Minibinder mutations against the clostridial spore protein YabP

Target sequence: MEEKRSSKHRLVLNDREILEINGVLNVDKFTDEDIVVSTERGTLNVKGEKMHMKQLNLDEGVIVVEGYVKTISYTEEIPAAEKGKGFLNRLFR

Starting binder, 87 residues: SYERDVEEYARGLRTMKLLPEITVEQARAAYDFLAENIEEFRDMILKQAAARLKKEFPQYSRDTAAMFVLAYFAGAGLRLKPAKPGQ

Here is the predicted structure of the unmutated complex.
């Protein structure tokens, strides 16, 4: 029996007030205005107002945030050795 | 001041729905331990930090210990070590 590839990271946002995040590797920062989460697909940044941790499950890698969500963005991590060599060589030659 | 910082820490913990009933004295115990050992905790990801705190405060679940850690770092203006896939 063939199954579809499962997601390693998923967001569910209801009314910009309830944000469920799975695939959580680490909660790097959590304040009422600024949340930083390490995920299977990169670093997740959430900005909002009056945000609180509604649920936390470290074993399942799930958090649920309640509050007003303003922005959601990802930061890509690029190995410095590979990108730095190409860019710096062009810059300093 | 110390007393204001402990009271703010306790308030922060109570706003998390998992810890609405924590007393100032329970918060103080966790605050003091984290403050005394902060350099150790700064080298950890949240799961490691929660497990470490749970060894000192075994009455709390690991998820509850994680909330203690997150509230402390937020109040201190600190950020936990990020994790990469495979950690």
């Amino acid at each position: 029996m063939e199954e579809k590839r499962s997601s390693k990271h998923r967001l569910v946002l209801n009314d910009r007030e309830i944000l469920e995040i799975n695939g959580v590797l680490n909660v790097d920062k959590f304040t009422d205005e600024d949340i930083v989460v390490s995920t299977e697909r990169g670093t997740l940044n959430v900005k909002g107002e009056k945000m609180h941790m509604k649920q936390l499950n470290l074993d399942e890698g799930v958090i649920v945030v309640e509050g007003y969500v303003k922005t959601i963005s990802y930061t890509e991590e690029i190995p410095a050795a590979e990108k730095g060599k190409g860019f710096l060589n062009r810059l300093f030659r | 001041s110390y007393e204001r910082d402990v009271e703010e820490y306790a308030r922060g913990l109570r706003t998390m729905k998992l810890l609405p009933e924590i007393t100032v004295e329970q918060a103080r115990a966790a605050y003091d331990f984290l403050a005394e050992n902060i350099e150790e905790f700064r080298d950890m990801i949240l799961k490691q930090a929660a497990a470490r705190l749970k060894k000192e405060f075994p009455q709390y679940s690991r998820d509850t210990a994680a909330m203690f850690v997150l509230a402390y770092f937020a109040g201190a203006g600190l950020r936990l070590k990020p994790a990469k896939p495979g950690q």

The site on YabP consisted mostly of strand residues and their adjoining loops. Binder helices 3 and 4 lay against target Val27, Leu56 and Leu58, while the binder's C-terminal loop ran along target Leu25 to Asp28. Binder Lys17, Arg62 and Arg79 formed salt bridges with target Glu66, Asp59 and Asp28, respectively.

Every structure and binding outcome described here was computed, not measured. Each mutant was made from and compared with the reference, the best design up to that point, which at first was the starting binder.

Mutant 1. Changing leucine 46 to isoleucine and arginine 62 to tyrosine made the modelled interaction far weaker. No reliable pose emerged. Binder Leu46, in helix 3, had packed against target Val27 and Leu58 and made a backbone hydrogen bond to Asn26. Binder Arg62, in helix 4, had touched target Leu58 and paired with Asp59. Isoleucine branches closer to the backbone and tyrosine has no positive charge, so either could have been responsible.

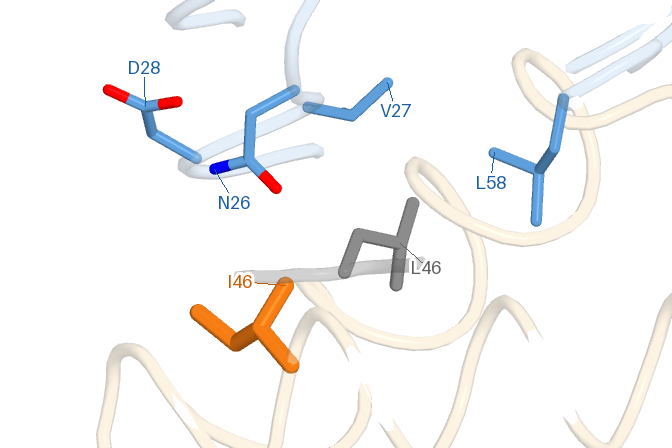
Leucine 46 to isoleucine, laid onto the reference pose, with the old side chain in gray, the new one in orange and target Asn26, Val27, Asp28 and Leu58 in blue. Here and below, any dashes link polar atoms that lie close in one sampled model; the text counts only contacts that most of the models share.

Mutant 2. With arginine 62 changed to glutamate and proline 85 to glutamine, the binder was predicted to bind worse. Binder Glu62 still touched target Leu58 but put a negative charge beside Asp59, probably an unfavorable pairing. Binder Lys47 left Leu58 and took over the salt bridge. In the C-terminal loop, Pro85 had rested on target Leu25 and Glu40, whereas Gln85 only grazed Glu40, and binder Ala83 lost its hydrogen bond to target Ser38. The two mutations' effects could not be separated.

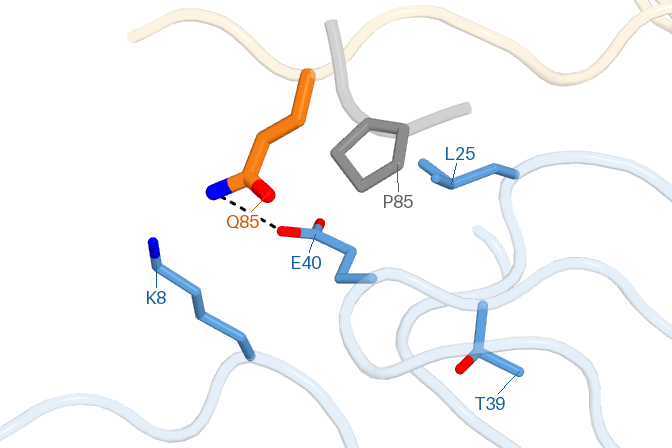
Proline 85 to glutamine, with target Lys8, Leu25, Thr39 and Glu40.

Mutant 3. Methionine 67 to isoleucine left the modelled interaction about the same, and the reference was kept. Both side chains packed against target Leu56 from helix 4, suggesting that this contact tolerated either hydrophobic shape.

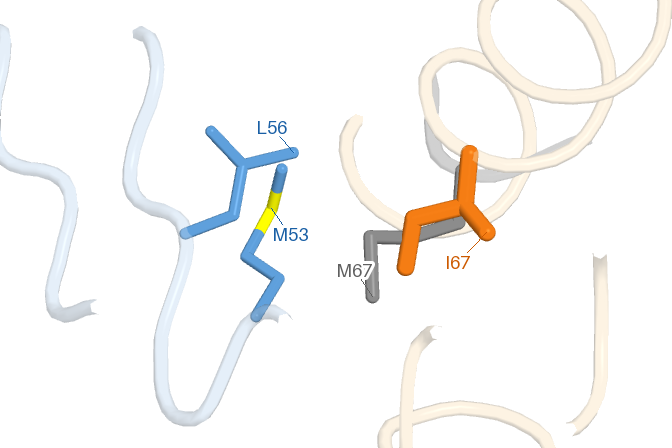
Methionine 67 to isoleucine, with target Met53 and Leu56.

Mutant 4. Leucine 70 to phenylalanine was far inferior by the score. Binder Leu70, in helix 4, had packed against target Val27, and the mutant could not be placed with confidence. Phenylalanine is also hydrophobic, so the size and rigidity of its ring were the likelier problem.

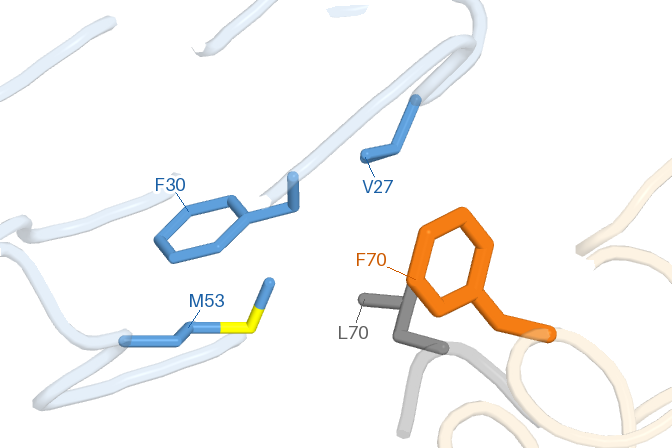
Leucine 70 to phenylalanine, with target Val27, Phe30 and Met53.

Mutant 5. After aspartate 63 was changed to phenylalanine, the binder was predicted to bind much worse, and its pose became uncertain. From helix 4, Asp63 had touched target Leu56 and hydrogen-bonded to the backbone of Leu58. A phenyl ring cannot make that bond and may have been too bulky so close to the target's main chain.

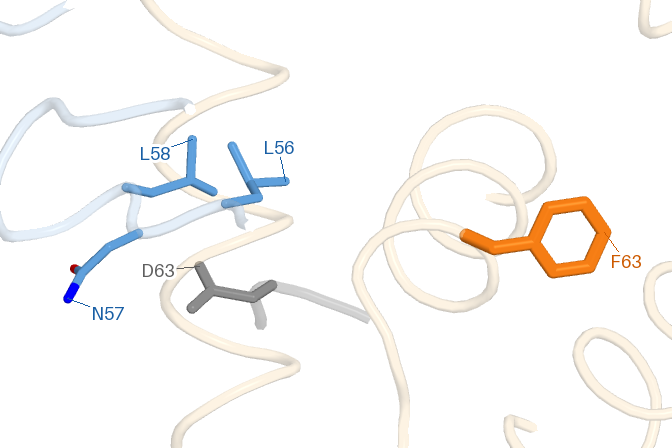
Aspartate 63 to phenylalanine, laid onto the reference pose, with target Leu56, Asn57 and Leu58.

Mutant 6. Arginine 62 to tryptophan, together with lysine 81 to arginine, weakened the modelled interaction. Binder Trp62 lost the salt bridge to target Asp59 and hardly reached Leu58, while Arg81, in the C-terminal loop, kept the backbone hydrogen bond to target Asn26. Elsewhere, binder Leu18 gained contact with target Met53, and binder Asp63 lost its hydrogen bond. The contacts pointed toward position 62, though neither mutation was tested alone.

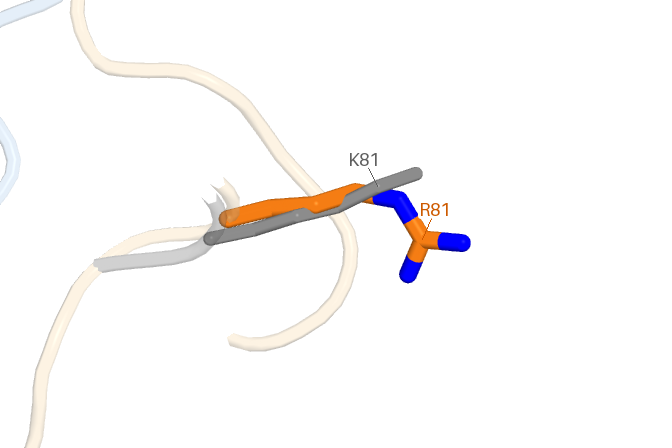
Lysine 81 to arginine, with no target residue close enough to draw.

Mutant 7. The binder carrying tyrosine 9 to phenylalanine and alanine 29 to glutamate was predicted to bind better, and it became the reference. Neither position, in helices 1 and 2 respectively, touched the target consistently before or after. Binder Met16 gained packing against target Phe30, while binder Asp63 lost its hydrogen bond to the Leu58 backbone. An indirect adjustment of the binder's fold was plausible, but neither mutation could be credited individually.

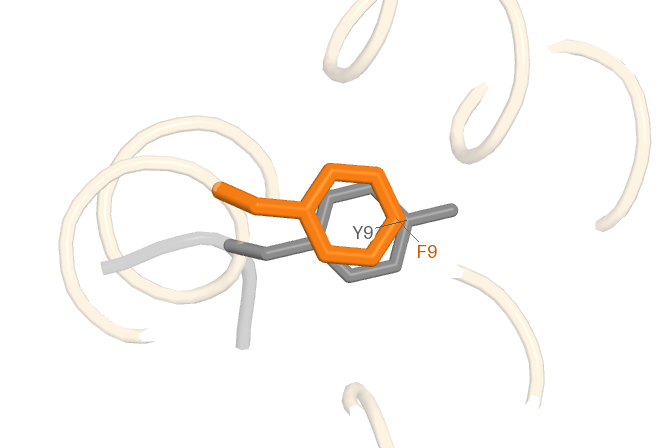
Tyrosine 9 to phenylalanine, with no target residue within drawing range.

Mutant 8. Isoleucine 45 to leucine proved inferior by the score. This binder loop residue packed against target Asn26 in both forms, so the contacts did not explain the difference.

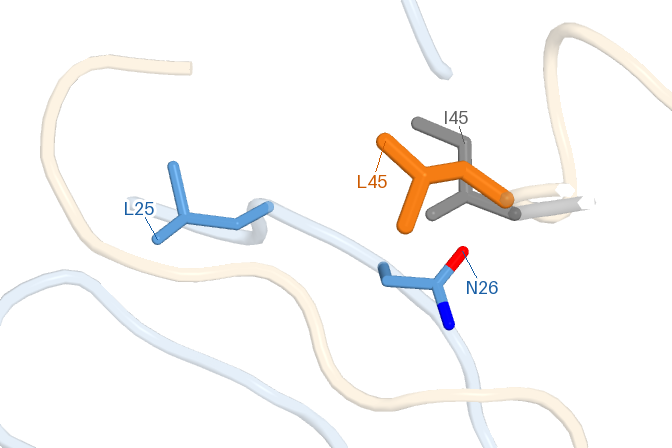
Isoleucine 45 to leucine, with target Leu25 and Asn26.

Mutant 9. The modelled interaction became much weaker when lysine 17 was changed to asparagine. No dependable pose remained. Binder Lys17, in the loop after helix 1, lay against target His52 in the reference and had paired with Glu66 in the starting design. The shorter, neutral asparagine probably lacked the reach and charge for these neighbors.

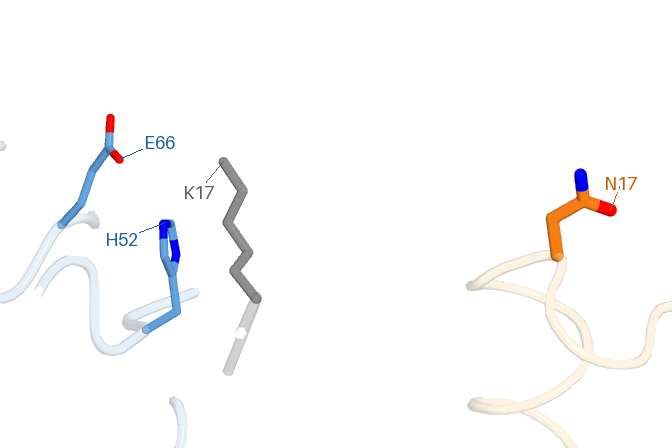
Lysine 17 to asparagine, laid onto the reference pose, with target His52 and Glu66.

Mutant 10. Tyrosine 31 to phenylalanine was predicted to bind worse. Neither side chain, in binder helix 2, made lasting contact with the target. Binder Arg62 gained packing on target Leu58, but binder Ile45 and Pro85 lost contact with target Asn26 and Glu40, respectively. Removing the hydroxyl presumably acted through the binder's own structure.

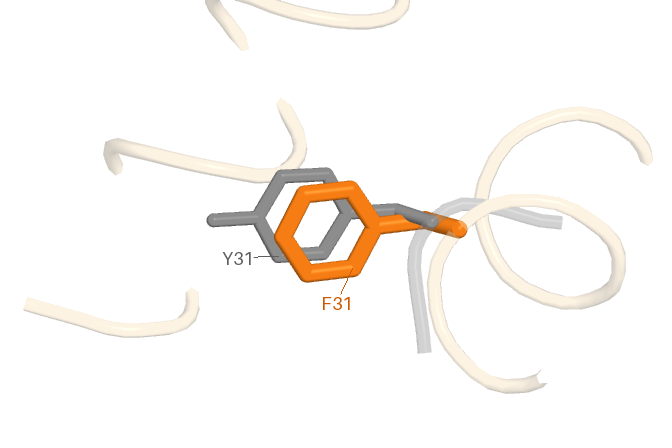
Tyrosine 31 to phenylalanine, with no target residue near enough to show.

Mutant 11. Combining lysine 17 to asparagine with arginine 79 to glutamate gave a design far inferior by the score. Its placement on the target was unreliable. In the reference, binder Lys17 touched target His52, and Arg79, in the C-terminal loop, touched target Lys29. Asn17 alone had already caused a large decline, so this mutant said little about Glu79.

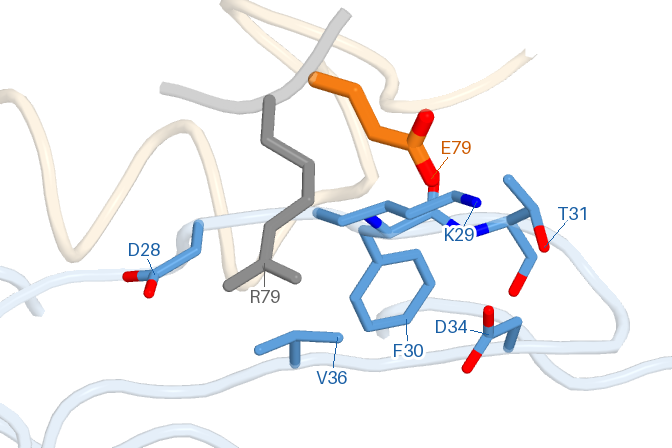
Arginine 79 to glutamate, laid onto the reference pose, with target residues including Asp28, Lys29, Asp34 and Val36.

Mutant 12. Arginine 79 to glutamate on its own was predicted to bind far worse. The model again found no trustworthy pose. Although binder Arg79 packed against a lysine, target Lys29, it had formed a salt bridge with the adjacent Asp28 in the starting design. Reversing the charge likely introduced repulsion there and also removed a long packing surface.

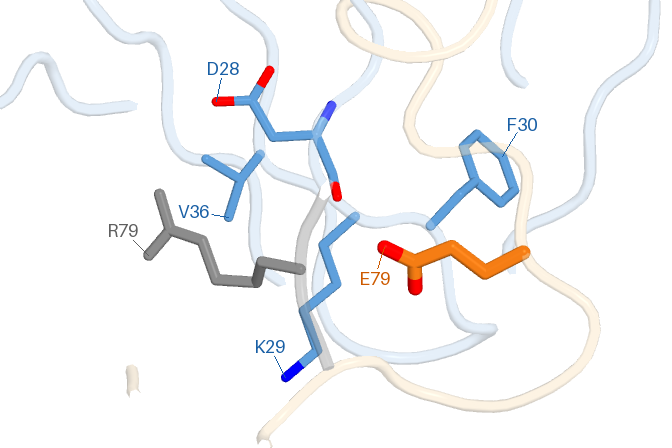
Arginine 79 to glutamate, laid onto the reference pose, with target Asp28, Lys29, Phe30 and Val36.

Mutant 13. Threonine 15 to valine, paired with arginine 79 to glutamate, greatly weakened the modelled interaction. Binder Thr15, in helix 1, had touched target Asp32, but the pose was too uncertain to assign new contacts. Since Glu79 was enough to produce such a result, the valine could not be judged here.

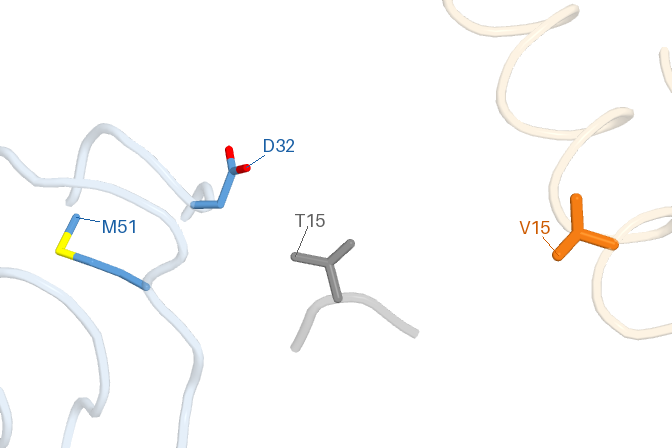
Threonine 15 to valine, laid onto the reference pose, with target Asp32 and Met51.

Mutant 14. By the score, lysine 81 to methionine was far inferior. The binder no longer had a well-defined pose. Its Lys81 had bonded to target Asn26 through the backbone, which methionine could also do, so the contacts offered no explanation. Arginine had kept that bond in mutant 6, hinting that this loop position needed a charged, water-friendly side chain.

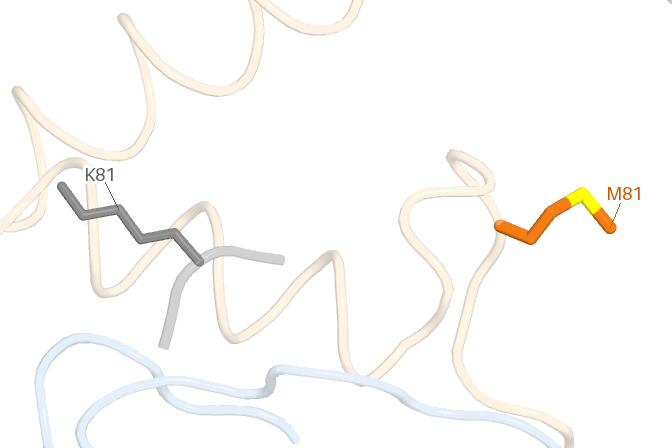
Lysine 81 to methionine, laid onto the reference pose, with no target residue close enough to draw.

Mutant 15. Threonine 15 to valine alone strengthened the modelled interaction and was carried into the new reference. Binder Thr15 had touched only target Asp32, whereas Val15 packed against Phe30, Thr31 and Asp32 and formed a backbone-to-backbone hydrogen bond with Met53. Valine keeps threonine's shape but replaces its hydroxyl with a methyl. That probably let helix 1 settle against the nonpolar surface around target Phe30, bringing the two backbones within bonding distance.

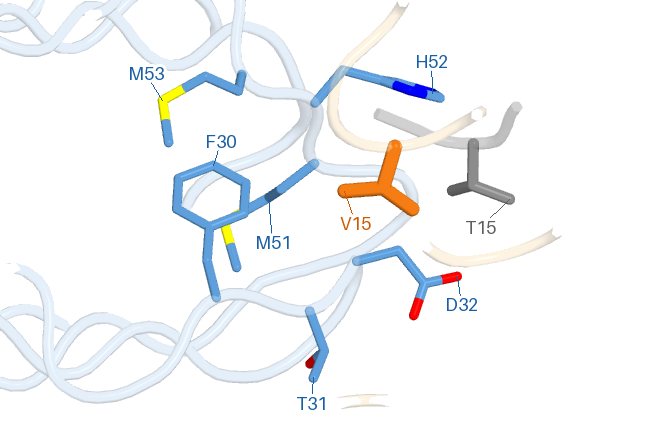
Threonine 15 to valine, with target residues including Phe30, Thr31, Asp32 and Met53.

Mutant 16. With leucine 80 changed to serine, the binder was predicted to bind much worse. No convincing pose was found. Binder Leu80, in the C-terminal loop, had packed against target Asp28 and shared a backbone-to-backbone hydrogen bond with it. Serine could in principle keep the bond, so leucine's hydrophobic bulk may have been what held the loop in position.

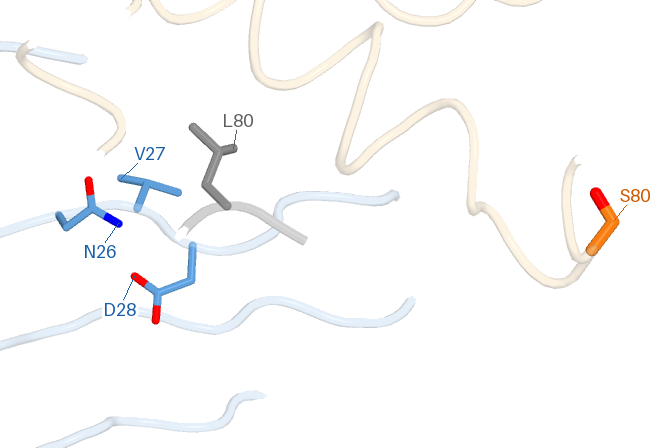
Leucine 80 to serine, laid onto the reference pose, with target Asn26, Val27 and Asp28.

Mutant 17. Aspartate 63 to tryptophan made the modelled interaction far weaker and left the pose unresolved. In the reference, binder Asp63 touched target Leu56 and once more bonded to the Leu58 backbone. Mutant 7 had improved despite losing that bond, so crowding by a large ring was the likelier explanation, both here and for phenylalanine.

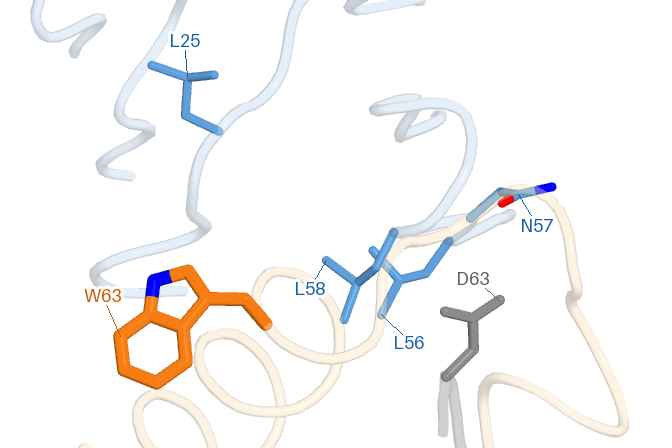
Aspartate 63 to tryptophan, laid onto the reference pose, with target Leu25, Leu56, Asn57 and Leu58.

Mutant 18. Alanine 83 to methionine came out far inferior by the score. In the C-terminal loop, Met83 still packed against target Leu25, but it exchanged alanine's backbone hydrogen bond to Ser38 for one to the Leu25 backbone. Binder Val15 also lost its bond to target Met53. The longer side chain may have displaced the loop and shifted the binder as a whole.

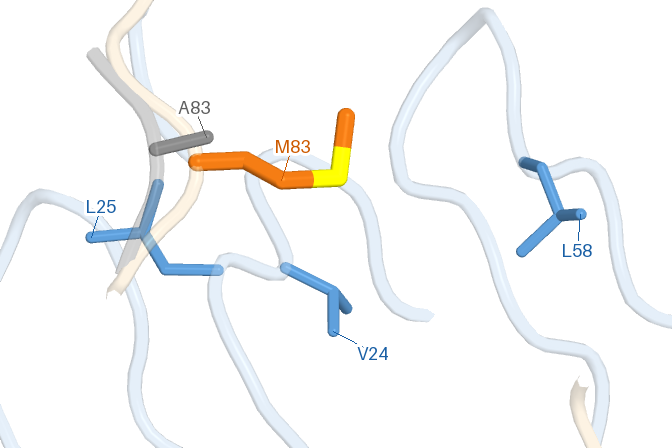
Alanine 83 to methionine, with the old binder laid onto the new pose and target Val24, Leu25 and Leu58 drawn.

Mutant 19. Alanine 10 to leucine was predicted to bind better and became the reference. Neither residue, in helix 1, touched the target persistently, and the only contact change was that binder Met67 stopped packing against target Leu56. The contacts did not account for the gain, although leucine may have improved packing within the binder.

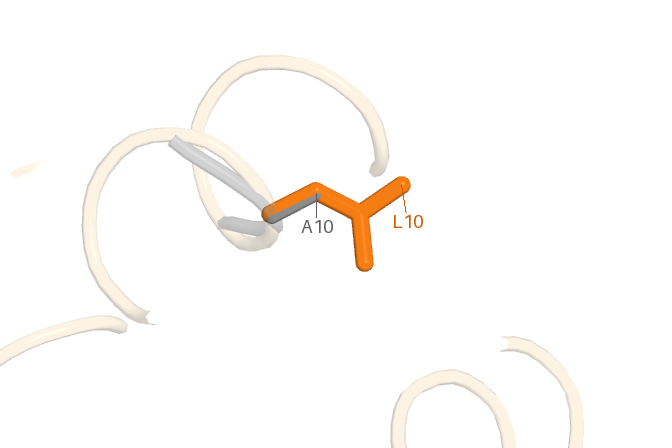
Alanine 10 to leucine, with no target residue close enough to show.

Mutant 19 was the best design overall and was predicted to bind far better than the starting binder, with a confidently modelled interface. It carried tyrosine 9 to phenylalanine, alanine 10 to leucine, threonine 15 to valine and alanine 29 to glutamate. Of these positions, only 15 made steady contact with the target.

Final binder: SYERDVEEFLRGLRVMKLLPEITVEQAREAYDFLAENIEEFRDMILKQAAARLKKEFPQYSRDTAAMFVLAYFAGAGLRLKPAKPGQ

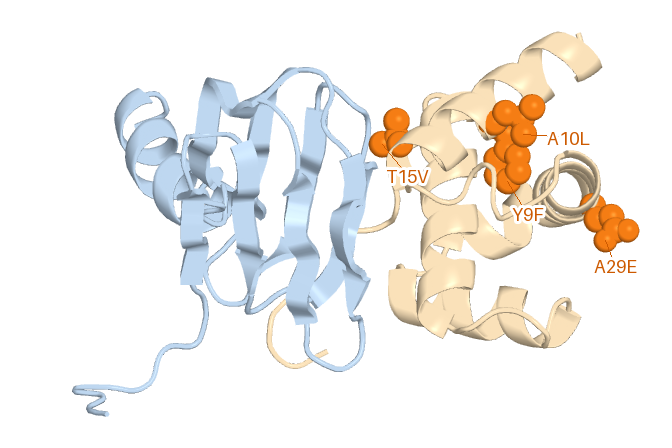
The whole final complex, with the target in pale blue, the binder in pale orange and side chains that differ from the start as orange spheres.

The predictions favored a binder that held YabP in three places. In the first, hydrophobic binder Val15 and Met16 covered target Phe30 and bonded to or packed against Met53, while the long, positive Lys17 reached target His52 and Glu66. In the second, leucines at binder positions 46 and 70 packed against target Val27, and the small, polar Asp63 met the backbone of target Leu58. Binder Arg62 paired with target Asp59, although it was never mutated alone. In the third, the C-terminal loop made backbone hydrogen bonds to target Asn26, Asp28 and Ser38. This loop did best with arginine at 79, a bulky hydrophobic residue at 80, lysine at 81 and a small residue at 83.

The predictions disfavored aromatic rings at binder positions 63 and 70, a negative charge at 79, asparagine at 17, serine at 80 and methionine at 81 or 83. Even conservative swaps at binder Tyr31 and Ile45 were unfavorable, whereas position 67 accepted isoleucine. Away from the interface, the predictions favored leucine at binder position 10 and the combination of Phe9 and Glu29.